Client: I have a 64-residue minibinder and its target, a putative AbaA-like regulatory protein from Actinokineospora, or possibly one domain of it.

Target: MVDGPDEPGADGGPAMAEVVLGVEAPGVPPASDLRRELTRRLADLGPDRLDVLHLVCGEFLANAREHGGGVRGVRVGRTAQPDVLRVEVDDHSPVLPVVMPKDIEAVTGRGMFLVESLSLAWGATPAHEGKTVWAAVPCDPIPPRPVPTDAQSGAQSAG

Starting binder: SPRPRRRRLISAIAAWMRGESDMDPETIDEFLKELNREQREQRREFRERMRREAREERRGRRRR

The two are predicted to dock like this:
């Protein structure tokens, strides 16, 4: 059998090859608890690689609560690309999200502009009970700082 | 070097979302636009990888 059970990109994004965390209502915890649990389960990546994941998860959860009638479920997983994670959030609304180009004033409202800016890809799929929004988020390694020979952070800040 | 700048942009946005930064909305928007520009090539490469993997799966199944 070639490759795996799911074809990549069935909804336009990478398949979730390994579920790292999956919870369904009423067991969906607050965002801070989700962040802590994801950090624990993805400890091999280190916390420096998880900021985008946490930001996108938080935005999806806020959208589901504020505009989607509540959160039905959350799934986060690894993809076949080791530097890419997939986030899925289910809510109760069949209304698909819209990204408003050039909506500068909506930045403080955090809409889908933040998700689009941080993600490699994202989308939404209708479901019988609402919709699933998903994103492919980078978790690229950040190179270690160069060996500190004679350089110290902020040593030349007198300017 | 784009990698240290990308990390700084992401860290600043994360701090702002946690309420740990007093940056104004226009500054955050500029950071997001800059991050989006820096990710454009990565998005293109990601999409090409997705198409390539899909083609390879189709070819593998034809051998059957």
């Amino acid at each position: 059998m070639v490759d795996g059970p799911d074809e990549p990109g069935a909804d336009g994004g990478p398949a979730m090859a390994e579920v790292v965390l999956g919870v369904e209502a009423p067991g969906v915890p607050p965002a801070s608890d989700l962040r802590r649990e994801l950090t624990r389960r993805l400890a091999d990546l280190g916390p420096d690689r998880l900021d985008v994941l946490h930001l996108v998860c938080g935005e999806f959860l806020a959208n589901a609560r504020e505009h989607g009638g509540g959160v039905r479920g959350v799934r986060v997983g690894r993809t076949a690309q080791p530097d890419v994670l997939r986030v899925e959030v289910d809510d109760h609304s069949p209304v698909l999200p819209v990204v408003m180009p050039k909506d500068i004033e909506a930045v403080t409202g955090r809409g889908m502009f933040l998700v689009e800016s941080l993600s490699l890809a994202w989308g939404a799929t209708p479901a019988h009970e609402g919709k699933t929004v998903w994103a492919a988020v980078p978790c690229d390694p950040i190179p270690p700082r160069p060996v500190p020979t004679d350089a110290q952070s902020g040593a030349q800040s007198a300017g | 070097s784009p990698r240290p700048r990308r990390r700084r942009l992401i860290s600043a946005i994360a701090a702002w979302m946690r309420g740990e930064s007093d940056m104004d909305p226009e500054t955050i928007d500029e950071f997001l636009k800059e991050l989006n520009r820096e990710q454009r090539e990565q998005r293109r490469e990601f999409r090409e990888r997705m198409r390539r993997e899909a083609r390879e799966e189709r070819r593998g199944r034809r051998r059957r």

How does it sit?

Consultant: All structures and binding effects here come from prediction, not laboratory measurement. The binder uses two helices. On the first, Ile10, Ala14 and Met17 line the target helix bearing Asp51, Val52 and Leu55. The second crosses target Phe113 to Leu118 and reaches the strand bearing Leu120.

Client: Binder Ile10 rests on target Asp51 and Val52, and binder Phe46 on target Pro14, Gln81, Val84, Leu120, Ala121 and Ala136. Could p.Ile10Asp with p.Phe46Met tighten the hold?

Consultant: No, the predicted hold is far looser, and no reliable pose emerges. Aspartate would bring negative charge beside target Asp51, while methionine gives up a broad ring in a greasy pocket. Either could be responsible.

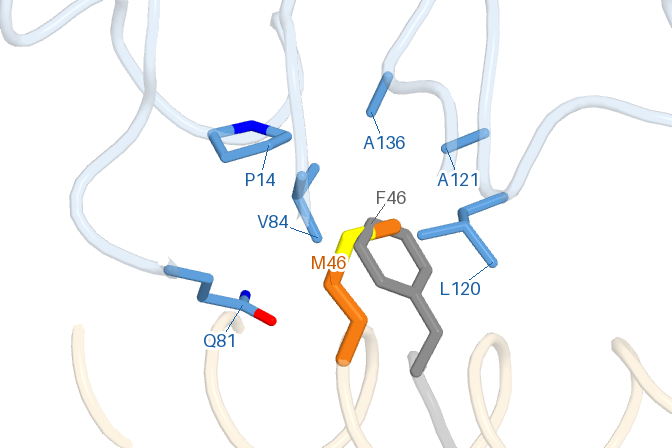
The p.Phe46Met swap near target Pro14, Val84 and Leu120, with the old side chain gray, the new orange and target residues blue. In every panel, a dashed line is a polar contact in that particular model; a bond that most other predictions lack is treated as absent in the text.

Client: Binder Gln42 lies against target Leu120 and hydrogen-bonds to target Asp140, while binder Arg59, in a loop, has no steady partner. Is p.Gln42Arg with p.Arg59Pro bad news?

Consultant: No, good news: predicted binding rises, and this becomes the parent sequence. Arg42 keeps target Leu120 and forms salt bridges with target Asp83 and Asp140. Binder Pro59 makes no steady contact, so charge pairing is the likelier explanation.

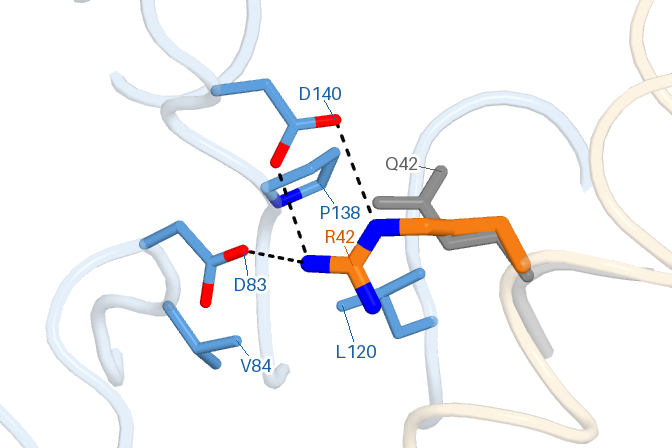
The p.Gln42Arg swap near target Asp83, Leu120 and Asp140.

Client: Binder Arg6, like Arg42, pairs with target Asp140. Does p.Arg6Ile with p.Arg42Gln render the binder less effective?

Consultant: Yes, it is predicted to be less effective, so the parent sequence stays. Ile6 finds no steady partner, and Gln42 keeps only target Leu120. Removing both positive charges from this acidic patch probably accounts for the loss.

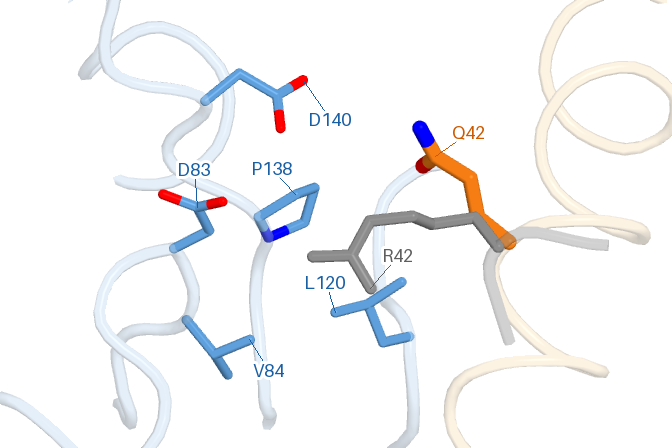
The p.Arg42Gln swap near target Asp83, Leu120 and Asp140.

Client: Binder Asp29 forms a salt bridge with target Arg110, and binder Glu53 grazes target Ala80 and Gln81. Would p.Asp29Glu with p.Glu53Lys be bad news?

Consultant: Yes, modelled binding weakens, and neither swap is kept. Glu29 loses the bridge, Lys53 merely brushes target Gln81, and binder Arg42 parts from target Asp83. Glutamate keeps the charge, but its extra length may misplace it.

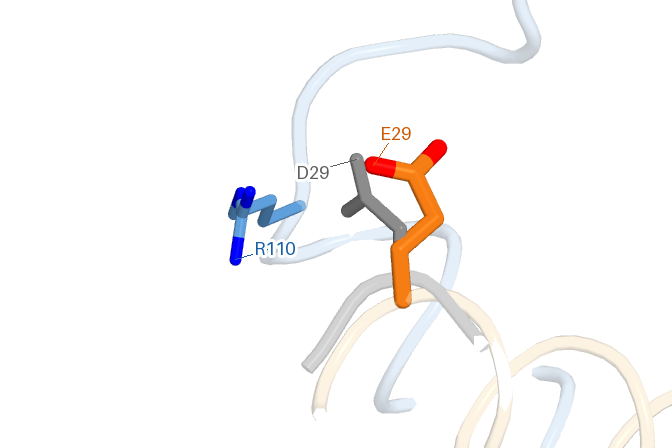
The p.Asp29Glu swap near target Arg110, with the old binder laid onto the new pose.

Client: Binder Met17 sits against target Leu55 and Leu114. Classify p.Met17Lys as affinity-enhancing, affinity-reducing or neutral.

Consultant: Affinity-enhancing, by prediction, and it joins the parent sequence. Lys17 still lies on target Leu55 and adds a salt bridge to target Glu59. Its hydrocarbon stem and charged tip seem suited to this boundary between greasy and acidic surface. The gain comes although binder Arg6 loses target Asp140, and binder Arg42 loses target Asp83 and Leu120.

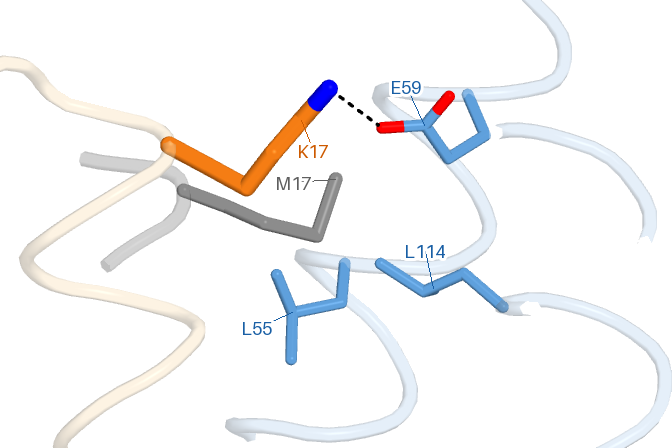
The p.Met17Lys swap near target Leu55, Glu59 and Leu114.

Client: Binder Arg42 still pairs with target Asp140, and binder Arg47 has no steady contact. Does p.Arg42Asn with p.Arg47Val make a better or worse binder?

Consultant: Neither; predicted binding stays comparable, and the parent sequence stands. Asn42 only skims target Leu120 and Ile142, and Val47 stays unengaged. Binder Arg6 regains target Asp140, which may compensate.

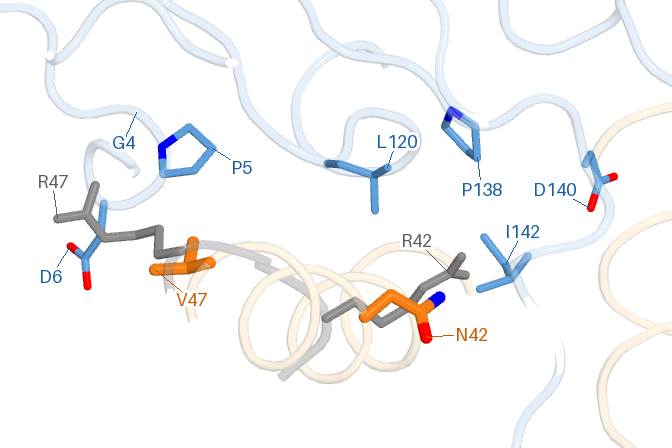
The p.Arg42Asn and p.Arg47Val swaps, with target Asp6, Leu120, Asp140 and Ile142.

Client: Binder Arg43 hydrogen-bonds to the backbone of target Glu116 and leans on target Leu120. Binder Arg51 has no steady partner. Could p.Arg43Asp with p.Arg51Trp tighten the hold?

Consultant: No, the computed hold is much looser, with no trustworthy pose, so both are dropped. I suspect position 43, since aspartate is short and cannot donate a hydrogen bond to a backbone carbonyl, but this variant doesn't separate the swaps.

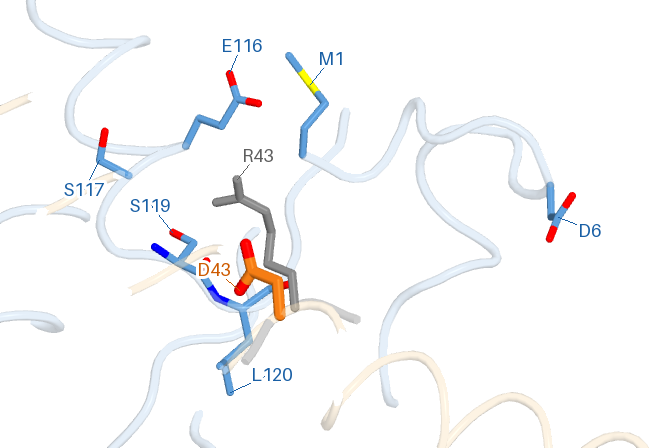
The p.Arg43Asp swap near target Glu116, Ser119 and Leu120.

Client: Binder Arg6 now just grazes target Val52, Leu118 and Pro138, and binder Met50 rests on target Pro14. Is p.Arg6Tyr with p.Met50Trp bad news?

Consultant: No, the prediction is neutral, and the parent sequence is unchanged. Tyr6 hardly engages, while Trp50 spreads over target Asp11, Gly13 and Pro14. The pose shifts, and binder Ile10 and Gln39 lose their packing against target Leu118, perhaps offsetting the added contact.

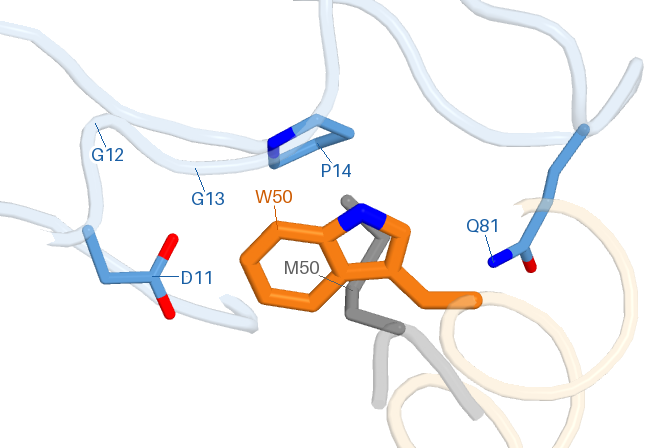
The p.Met50Trp swap near target Asp11, Gly13 and Pro14.

Client: Binder Leu32 nestles against target Phe113 and Leu114, with a backbone hydrogen bond to target Ser117. Binder Leu35 brushes target Ser117 and Leu118. Does p.Leu32Asp with p.Leu35Gln render the binder less effective?

Consultant: Yes, far less effective in the prediction, which yields no dependable pose. Both are discarded. Burying charged or polar groups against this hydrophobic face is probably costly.

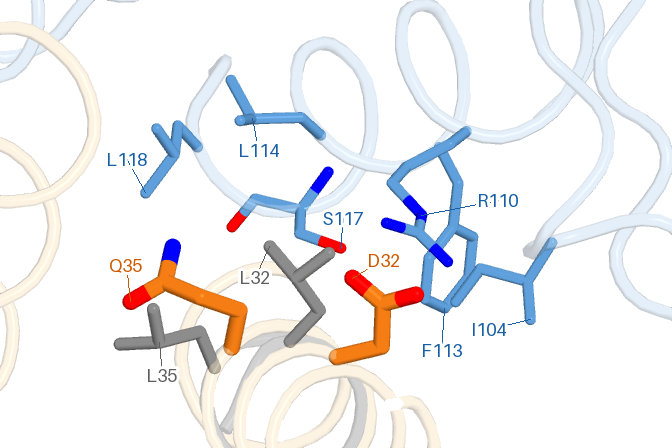
The p.Leu32Asp and p.Leu35Gln swaps near target Phe113, Leu114 and Leu118, with the variant laid onto the earlier pose.

Client: Binder Ile13 lies on target Leu55, and binder Leu32 on target Phe113 and Leu114. Would p.Ile13Asn with p.Leu32Val be bad news?

Consultant: Yes, predicted binding falls sharply, and the parent sequence stays. The pose shifts, Asn13 has no steady contact, and Val32 keeps only target Phe113. Polar asparagine is probably a poor partner for leucine, though valine's shorter reach could also contribute.

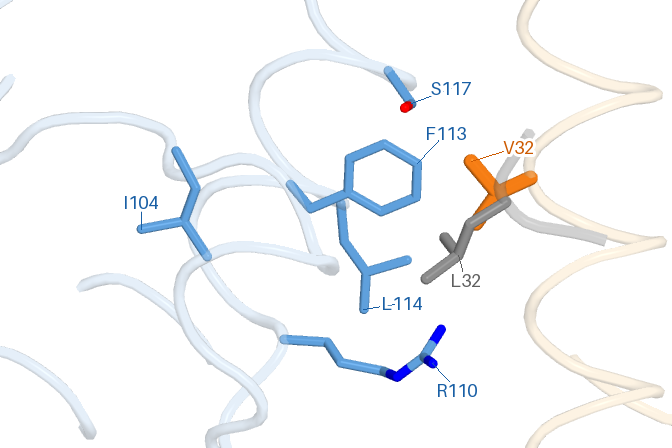
The p.Leu32Val swap near target Phe113, Leu114 and Ser117.

Client: Binder Asn36 touches target Phe113 and hydrogen-bonds to target Ser117, while binder Arg42 pairs with target Asp140. How would you classify p.Asn36Leu with p.Arg42Glu?

Consultant: As predicted to reduce affinity, so neither is kept. In a shifted pose, Leu36 meets target Phe113, Glu116 and Ser117 but lacks the hydrogen bond. Glu42 loses the salt bridge and only grazes target Leu120. The missing bond or an acid near target Asp140 could explain the drop.

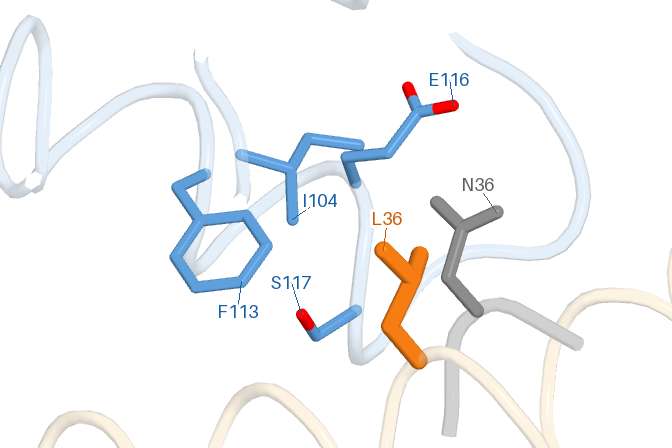
The p.Asn36Leu swap near target Phe113, Glu116 and Ser117.

Client: Binder Arg43 holds target Glu116's backbone and Leu120, and binder Phe46 fills the pocket around target Pro14, Val84 and Leu120. Does p.Arg43Thr with p.Phe46His make a better or worse binder?

Consultant: A much worse one by prediction, and it is set aside. The pose moves, Thr43 loses the hydrogen bond, and His46 merely skims target Gln81. Threonine is probably too short, and histidine too polar for that pocket.

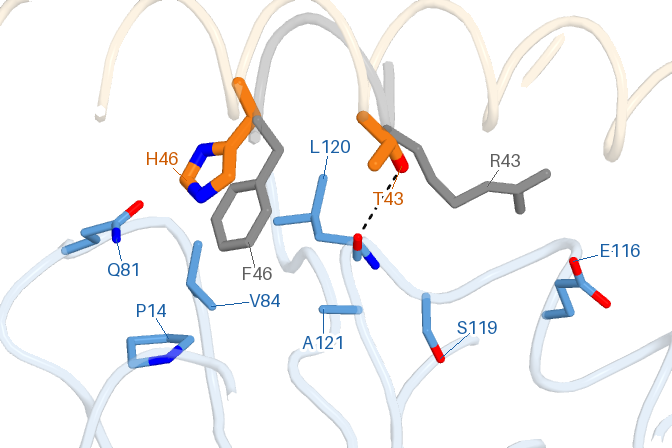
The p.Phe46His and p.Arg43Thr swaps near target Pro14, Val84, Glu116 and Leu120.

Client: Binder Leu32 contacts target Phe113, Leu114 and Ser117, while binder Glu45 has no steady partner. Could p.Leu32Val with p.Glu45Arg tighten the hold?

Consultant: Yes, the modelled hold is tighter, and both enter the parent sequence. Val32 keeps target Phe113 and Leu114, and Arg45 makes no steady contact, so the contacts don't explain the gain. Valine is evidently tolerated, which points to p.Ile13Asn as the likelier problem earlier.

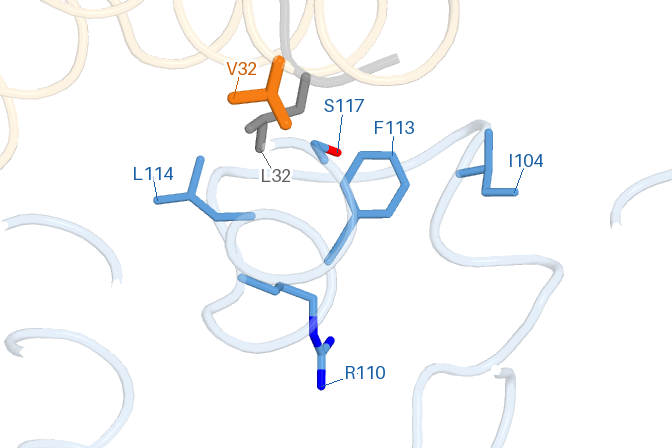
The p.Leu32Val swap beside target Phe113 and Leu114.

Client: Binder Ile13 now rests on target Leu55 and Leu114, and binder Arg18 brushes target Arg35. Is p.Ile13Trp with p.Arg18Glu bad news?

Consultant: Yes, predicted binding suffers badly, and both are dropped. Trp13 adds target Arg110, Gly111 and a hydrogen bond to target Glu59, while Glu18 has no steady contact. But the pose shifts: binder Ile10 leaves target Val52, and binder Ala14 and Lys17 leave target Leu55. The bulky ring may pry the helix away.

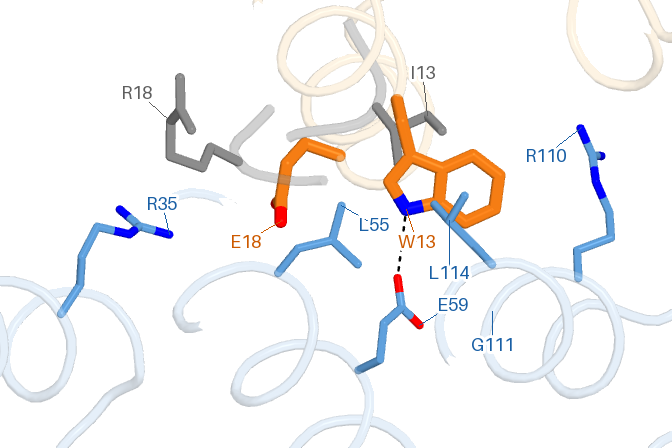
The p.Ile13Trp and p.Arg18Glu swaps near target Arg35, Leu55, Glu59 and Leu114.

Client: Binder Arg43 still bonds to target Glu116's backbone and lies on target Leu120. Does p.Arg43Phe render the binder less effective?

Consultant: Yes, far less effective as computed, with no credible pose, so arginine stays. This swap stands alone, tying the loss to position 43. Aspartate, threonine and phenylalanine all lack arginine's long reach to a hydrogen-bond donor, which is probably what the site needs.

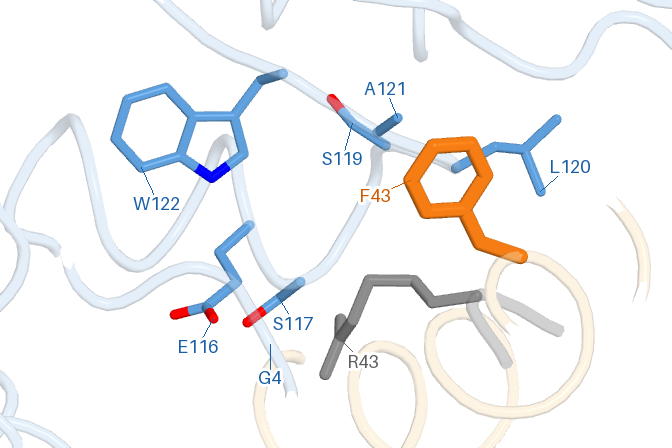
The p.Arg43Phe swap near target Glu116 and Leu120, with the variant laid onto the earlier pose.

Client: Binder Arg7 now leans on target Ile142, and binder Glu53 grazes target Gln81. Would p.Arg7Ala with p.Glu53Ile be bad news?

Consultant: No, predicted binding improves, and both join the parent sequence. Ala7 tucks against target Asp48, while Ile53 still only grazes target Gln81. A small side chain may let the first helix settle, but neither swap is isolated. Binder Arg42 also loses its bridge to target Asp140, so that pairing seems dispensable.

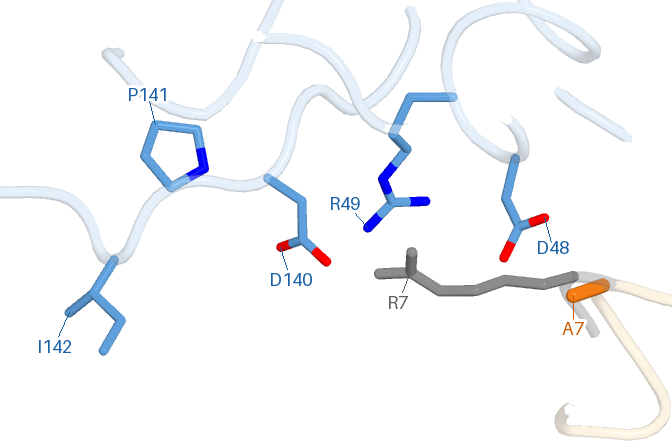
The p.Arg7Ala swap near target Asp48, Asp140 and Ile142.

Client: Neither binder Phe31 nor Arg55 steadily touches the target. Classify p.Phe31Thr with p.Arg55Ser.

Consultant: Affinity-reducing in the prediction, so the parent sequence stands. Neither new residue engages, leaving no direct explanation. Binder Ala7 loses target Asp48 and binder Ile10 loses target Leu118. Threonine and serine favor helices less, so the effect may run through the binder's own shape.

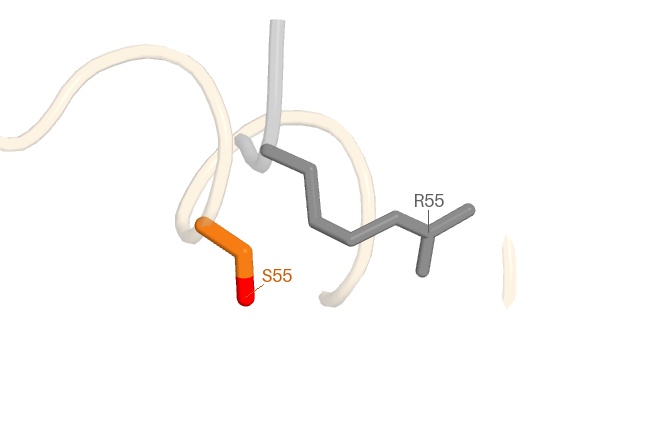
The p.Arg55Ser swap, with no target residue close enough to draw.

Client: Binder Arg3, in a loop, skims target Asp48, and binder Lys33 skims target Glu105 and Phe113. Does p.Arg3Glu with p.Lys33Arg make a better or worse binder?

Consultant: Neither; predicted binding is comparable, and they aren't carried forward. Glu3 has no steady contact, while Arg33 settles on target Phe113. Both positions seem peripheral.

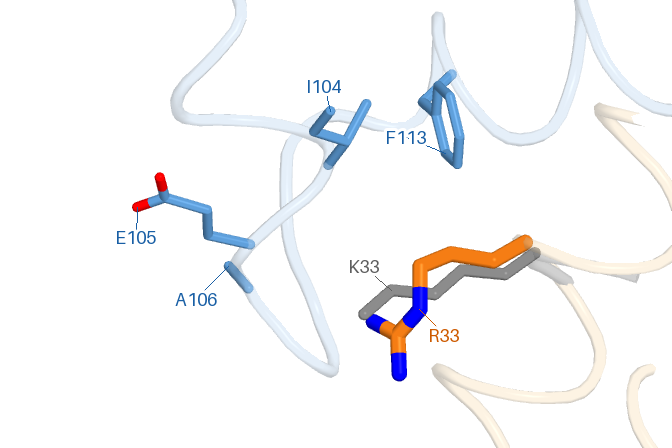
The p.Lys33Arg swap near target Glu105 and Phe113.

Client: Which design is best overall?

Consultant: The one carrying p.Arg7Ala, p.Met17Lys, p.Leu32Val, p.Gln42Arg, p.Glu45Arg, p.Glu53Ile and p.Arg59Pro. It is predicted to bind far better than the start, with a confidently modelled interface.

Its sequence: SPRPRRARLISAIAAWKRGESDMDPETIDEFVKELNREQRERRRRFRERMRRIAREERPGRRRR

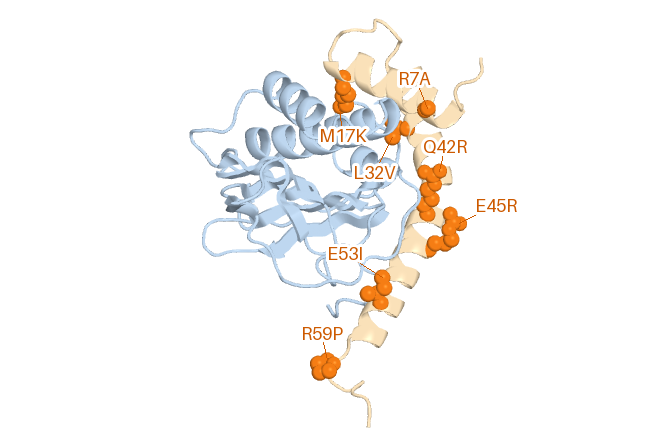
The final complex, with the target pale blue, the binder pale orange and side chains differing from the start as orange spheres.

Client: What does this target want from a binder?

Consultant: The predictions favor hydrophobic packing edged by well-placed polar groups. On the binder's first helix, that means Ile10 and Ile13 against target Val52, Leu55, Leu114 and Leu118, and Lys17 reaching target Glu59. On the second, it means valine or leucine at 32 against target Phe113 and Leu114, Asn36 bonding to target Ser117, and Phe46 in the pocket by target Val84 and Leu120. Binder Arg43, bonding to target Glu116's backbone, has the clearest support, since most other positions change only in pairs. Binder position 42 is more flexible: asparagine is tolerated, and the final arginine sits near a like charge, target Arg49.

The predictions argue against polar residues at binder positions 10, 13, 32 and 46, a bulky ring at 13, an acid at 42, and replacing Arg43. Extra contacts are no guarantee of better predicted binding when they displace the rest of the interface.